The target is a head-to-tail connector complex protein from an unclassified Caudoviricetes phage.

Target sequence: MVSRVGSNQFSKRLRLRKEKFEGASERMLKDAATAALEVMAANTPVDTSRALSNWLVTRDGPSSDYIEAHTPGKRGSTASMSLADTLALGRAEIEMFDMSRDADLFITNNTPYLRYNNGSTLTLLGQQAAKSALVGAKLFS

Starting nanobody, numbered sequentially along the chain: QVQLQESGGGLVQAGGSLRLSCAVSGITNHNYAIYWYRQAPGKQRELVAIITAGGITKYADSAKGRFTISRDNTKNTVYLQMDNLKPEDTAVYYCNAYFNLLYYWGQGTQVTVSS

All structures and outcomes here reflect a prediction model's view of the interface, and none is a laboratory measurement.

The first design makes the edit N29S in the binder's CDR1, where N29 has no stable contact with the target. With N29S, the binder is predicted to rank alongside the baseline, which remains the starting nanobody. Serine makes no lasting contact either, suggesting that this position lies outside the interface.

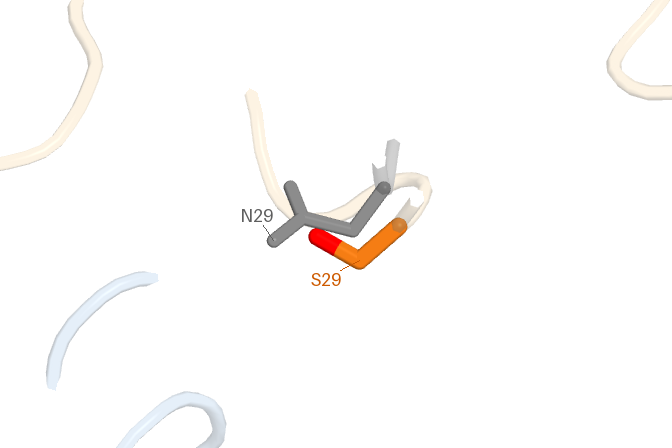
N29S has no target residue near enough to draw; close-ups show the old side chain in gray, the new one in orange and target residues in blue. Dashes in these pictures mark polar contacts in a single prediction; the text follows the consensus of the predictions, so the two can differ.

In H30N/L101N, the binder's H30 originally grazes target M81, and L101 in CDR3 grazes target A42 and L83. The predicted effect on binding is null, and neither edit is kept. N30 still brushes M81 and N101 brushes only L83. Such marginal contacts probably contribute little.

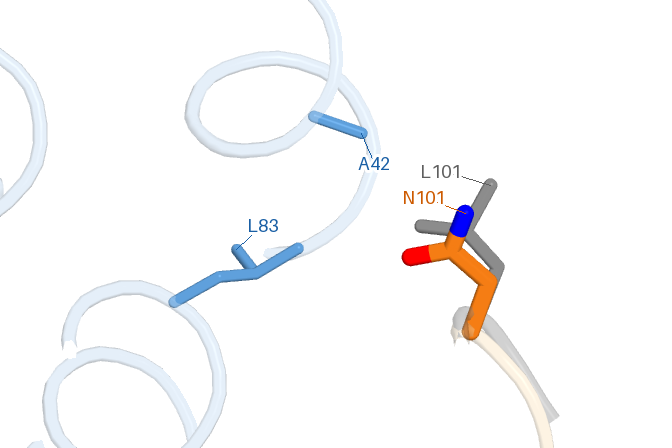
L101N is shown with target A42 and L83.

K58S shortens a CDR2 lysine that lies against target L89 and A92. The binder is expected to bind just as before, so the baseline stands. Serine loses these contacts and the pose shifts. Among other changes, binder Y37 loses its hydrogen bond to target R91, while binder T52 gains one to target D85 and binder L47 reaches target M96. The gains may offset the losses.

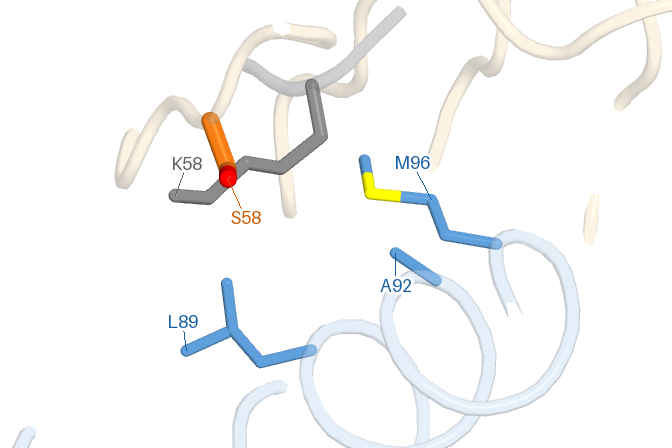
K58S is shown with target L89, A92 and M96.

Y98P replaces a CDR3 tyrosine that rests on target L83 and L87. The predicted effect is weaker binding, and the edit is dropped. The model no longer places the binder reliably. Proline lacks a backbone NH and restricts the chain, so it may distort the base of CDR3.

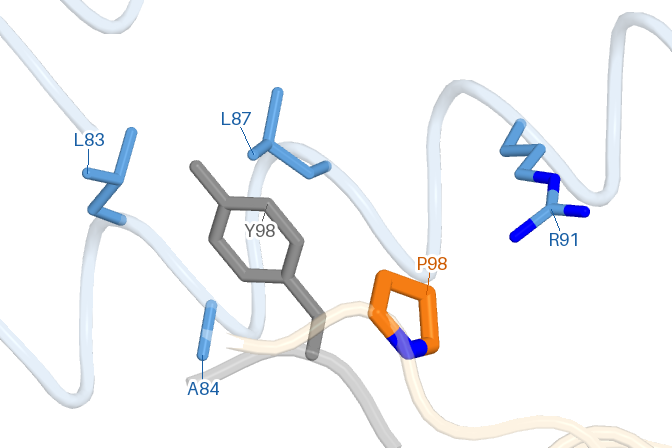
Y98P is shown with target L83, A84, L87 and R91.

G54P alters a CDR2 glycine whose backbone hydrogen-bonds to target D85. This variant is predicted to bind less tightly than the baseline and is set aside. Proline touches D85 but cannot donate the hydrogen bond, a plausible cause of the decline. Binder A53 also leaves target M81, and binder K58 trades target A92 for a salt bridge with target E93.

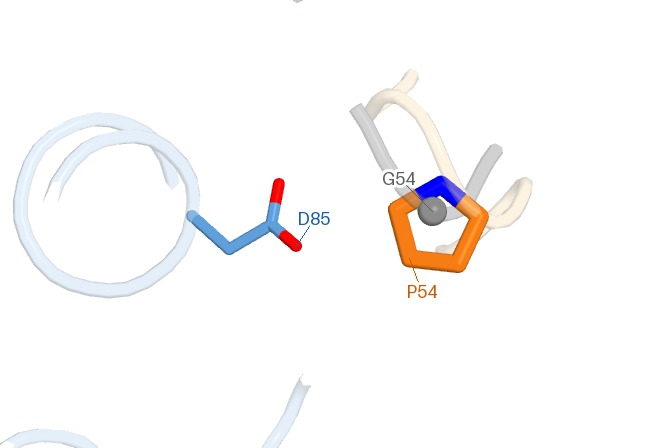
G54P is shown with target D85.

I56Y enlarges a CDR2 residue that only skims target L89. The edit is predicted to benefit binding, and this design becomes the baseline. Tyrosine packs against target H70 and L89 and hydrogen-bonds to the H70 backbone, while binder K58 moves from target A92 to pair with target E93. The longer side chain probably helps by reaching from the target helix to the neighboring loop.

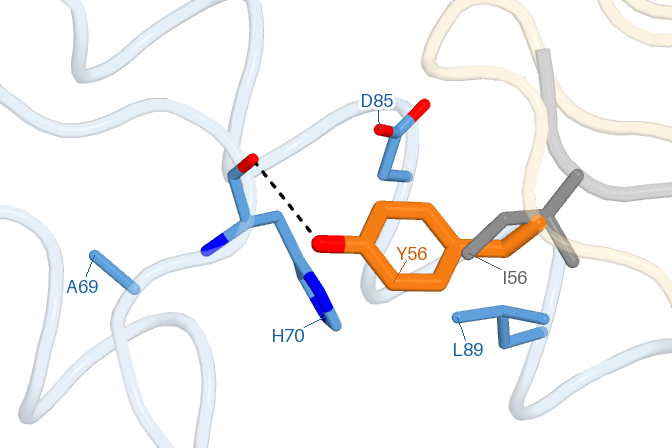
I56Y is shown with target A69, H70, D85 and L89.

Y103H changes a CDR3 tyrosine that sits against target R91. The binder is expected to rank level with the baseline, and the edit is not carried forward. Histidine keeps the packing and adds a hydrogen bond to R91, so one polar ring seems able to stand in for another.

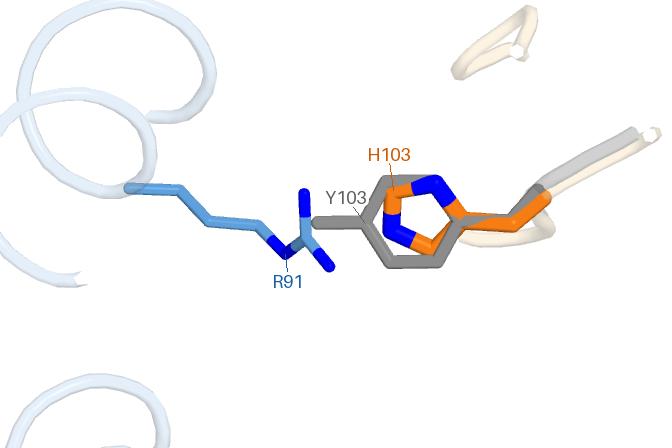
Y103H is shown with target R91.

T52I/Y56I replaces the binder's T52, which touches target L89, and removes the tyrosine that contacts target H70 and L89. The computed effect on binding is favorable, making this the new baseline. I52 packs against target H70, D85 and L89, and the restored I56 lies on L89. Binder D61 gains a salt bridge with target R59, although binder K64 also nears that like charge. Binder Y98 settles on target A84, and binder Y103 loosens from target R91.

Because position 56 reverts, this design differs from the start only by T52I, which isolates that edit as the source of the gain over the start. Exchanging a hydroxyl for a larger nonpolar branch probably fills the space beside target L89 and H70 more fully.

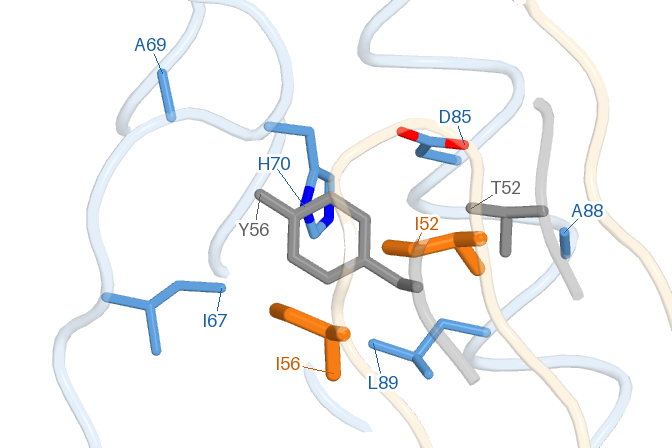
T52I/Y56I is shown with target I67, A69, H70, D85, A88 and L89.

Y103P alters a binder tyrosine that now only grazes target R91. The binder is predicted to bind far less avidly, and the edit is rejected. Proline makes no stable contact, and binder Y98 loses both its packing on target A84 and its hydrogen bond to R91. Since histidine is tolerated at 103, the likely problem is a disturbed CDR3 backbone.

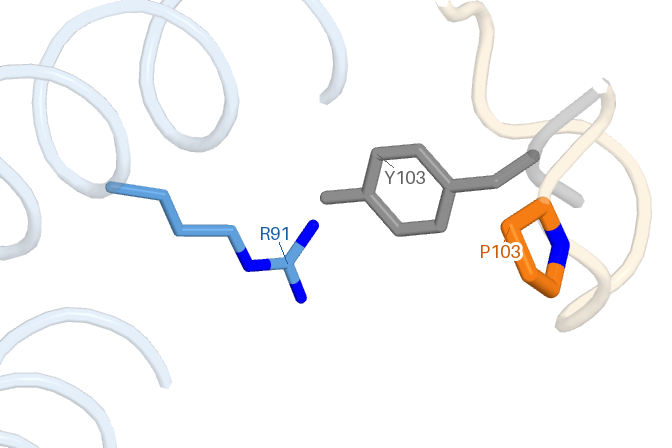
Y103P is shown with target R91.

K58P removes the binder lysine that packs against target L89 and pairs with target E93. The expected effect is much weaker binding, so the baseline is retained. No dependable pose emerges. Serine is tolerated here in the starting nanobody, which suggests that proline does its damage mainly by disrupting the strand.

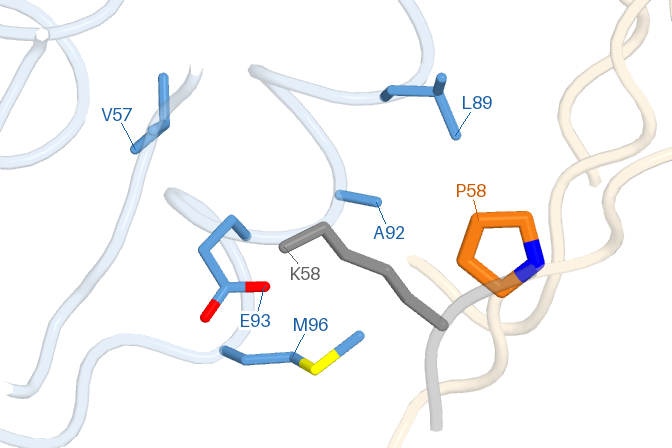
K58P is shown with target V57, L89, A92, E93 and M96.

N29V/Y98E changes the binder's noncontacting N29 together with Y98, which touches target A84 and hydrogen-bonds to target R91. The variant is predicted to bind about as tightly as the baseline, and it is not adopted. V29 stays clear of the target, while E98 forms a salt bridge with R91. That pairing may compensate for the lost ring and for a lost hydrogen bond between binder Y35 and the backbone of target A88.

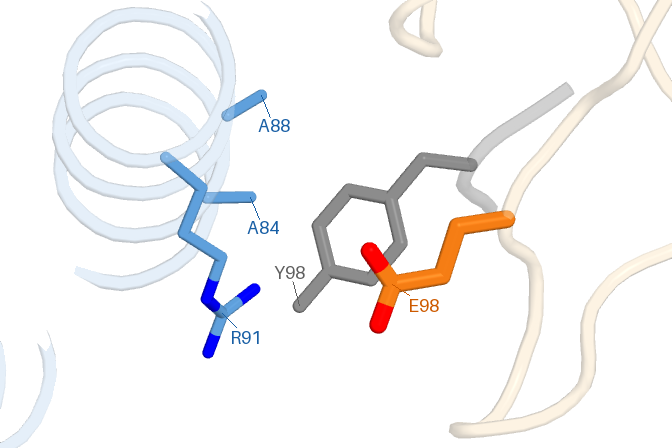
Y98E is shown with target A84, A88 and R91.

Y35K/Y98L replaces two binder tyrosines. Y35 packs against target A88 and hydrogen-bonds to its backbone, and Y98 contacts target A84 and R91. The pair is predicted to be very harmful to binding and is discarded. K35 forms a salt bridge with target E95 in place of the A88 contacts, and L98 has no lasting partner. Losing both rings probably leaves the helix poorly covered, though the share of each edit is unknown.

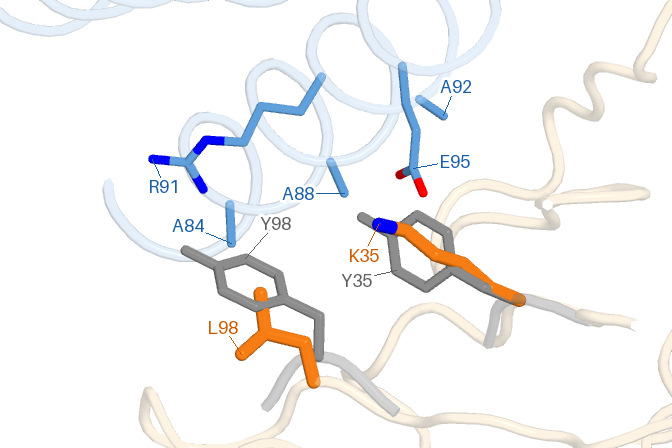
Y35K/Y98L is shown with target A84, A88, R91, A92 and E95.

I50Q changes a CDR2 isoleucine that lies on target A88 and A92. The binder is predicted to rank far below the baseline, which stays in place. The model finds no convincing binding arrangement. These alanines form a small nonpolar patch, where a buried amide would probably lack hydrogen-bonding partners.

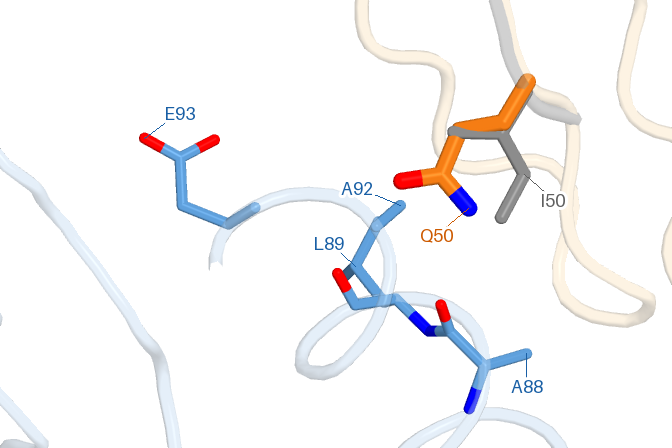
I50Q, laid onto the earlier design's pose, is shown with target A88, L89, A92 and E93.

Y35R replaces only the binder tyrosine that contacts target A88 and its backbone. The computed effect is unfavorable, and the edit is not kept. Like lysine, arginine leaves A88 and pairs with target E95. The salt bridge apparently cannot replace the ring's packing. The hydrogen bond seems less important, as N29V/Y98E loses it at no evident cost.

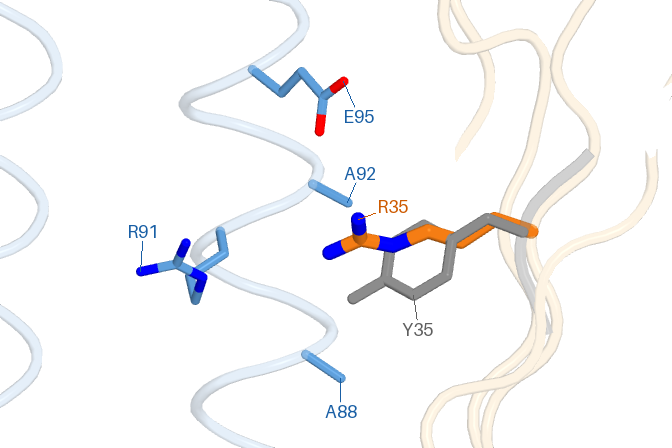
Y35R is shown with target A88, R91, A92 and E95.

A53G/Y98R edits the binder's A53, whose backbone hydrogen-bonds to target D85, and Y98, which contacts target A84 and R91. The binder is expected to bind less avidly, so both edits are dropped. G53 keeps the backbone bond, but R98 finds no stable contact and binder Y35 loses its bond to target A88. Either a more flexible CDR2 or the missing contacts at 98 could be responsible.

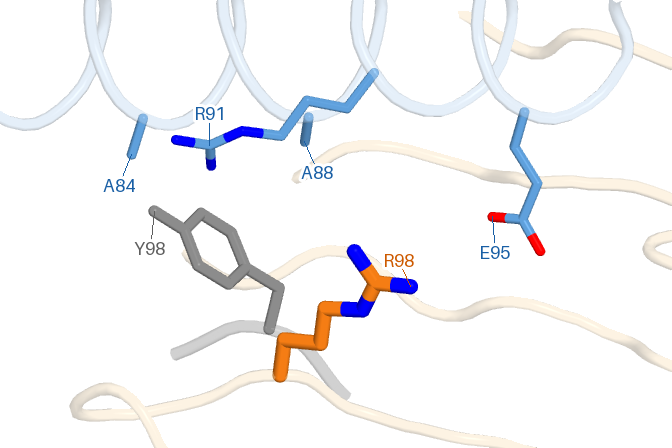
Y98R is shown with target A84, A88, R91 and E95.

I52N/K58M replaces the binder's I52, which packs against target H70, D85 and L89, and K58, which contacts target L89 and E93. The modelled effect is far weaker binding, and the baseline holds. The binder has no reliable pose. Asparagine puts a polar group at a packing site and methionine cannot form the salt bridge, but this design does not separate the two effects.

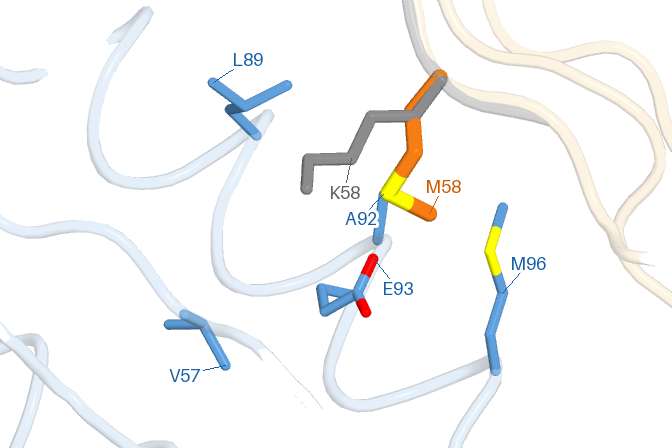
K58M, laid onto the earlier design's pose, is shown with target V57, L89, A92, E93 and M96.

I52L/A53G changes the binder isoleucine that sits on target H70, D85 and L89, along with the adjacent alanine whose backbone bonds to D85. The variant is expected to bind much less tightly than the baseline and is rejected. Its placement on the target is uncertain. Leucine branches farther from the backbone and may fit poorly, while glycine may loosen the loop, and neither edit is tested alone.

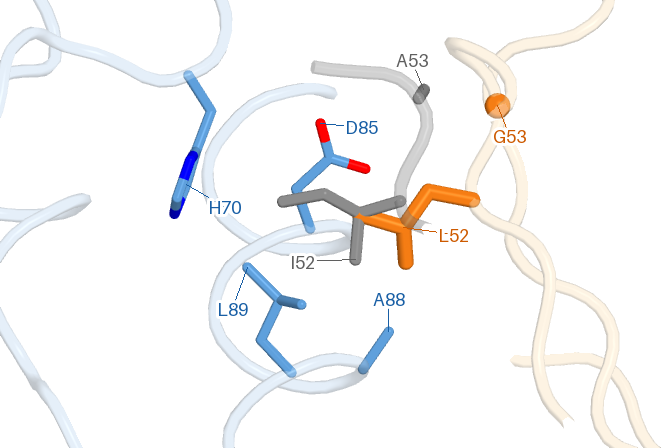
I52L/A53G is shown with target H70, D85, A88 and L89.

I52V/Y98K shortens the binder's I52, which contacts target H70, D85 and L89, and replaces Y98, which contacts target A84 and R91. The pair is predicted to be inconsequential for binding, leaving the baseline unchanged. Valine loses H70 but keeps D85 and L89, perhaps because it shares isoleucine's beta branch. K98 sits near the like charge of R91, and binder Y35 loses its bond to target A88. The contacts do not explain why these changes cost so little.

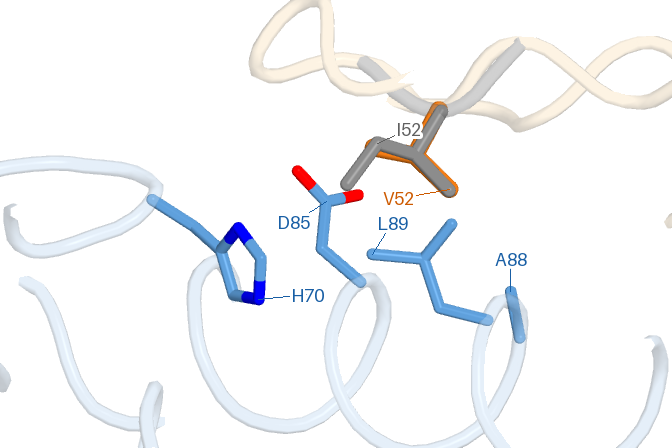
I52V is shown with target H70, D85, A88 and L89.

The best design overall comes from T52I/Y56I and amounts to the starting nanobody with T52I. It is predicted to bind far better than the start, with moderate confidence in the modelled interface.

Final sequence: QVQLQESGGGLVQAGGSLRLSCAVSGITNHNYAIYWYRQAPGKQRELVAIIIAGGITKYADSAKGRFTISRDNTKNTVYLQMDNLKPEDTAVYYCNAYFNLLYYWGQGTQVTVSS

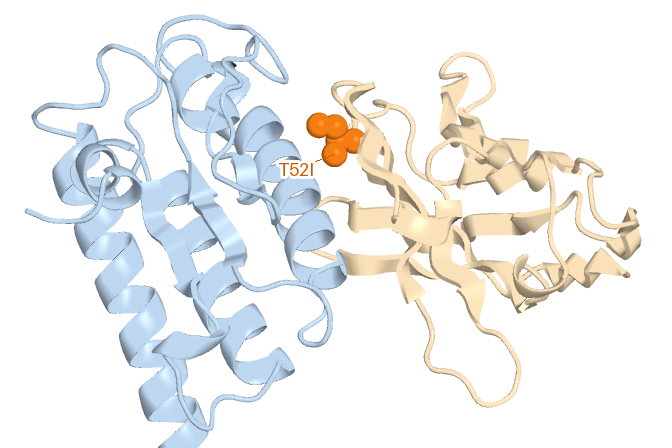
The final complex is shown with the target in pale blue, the binder in pale orange and the side chain changed by T52I as orange spheres.

The predictions favor a binder that covers the helical face of the target from M81 to M96 with closely fitting, largely nonpolar side chains. In the binder, they favor isoleucine at 50 over target A88 and A92, tyrosine at 35 on target A88, and a beta-branched hydrophobic residue at 52, isoleucine or possibly valine, against target D85 and L89. Binder A53 and G54 supply backbone hydrogen bonds to D85, and binder L47 covers target A92, E95 and M96. Tyrosine at binder position 56 helps alongside T52 but is untested with I52.

Salt bridges from binder K58 to target E93 and from binder D61 to target R59 and R101 accompany this core, although no added charge improves predicted binding. Binder positions 29, 30 and 101 tolerate the substitutions tried, 103 accepts histidine, and 98 accepts glutamate or lysine in the pairs tested. The predictions argue against proline at binder positions 54, 58, 98 and 103, glutamine at 50 and a basic residue at 35. They also disfavor the combinations containing I52N, I52L or A53G.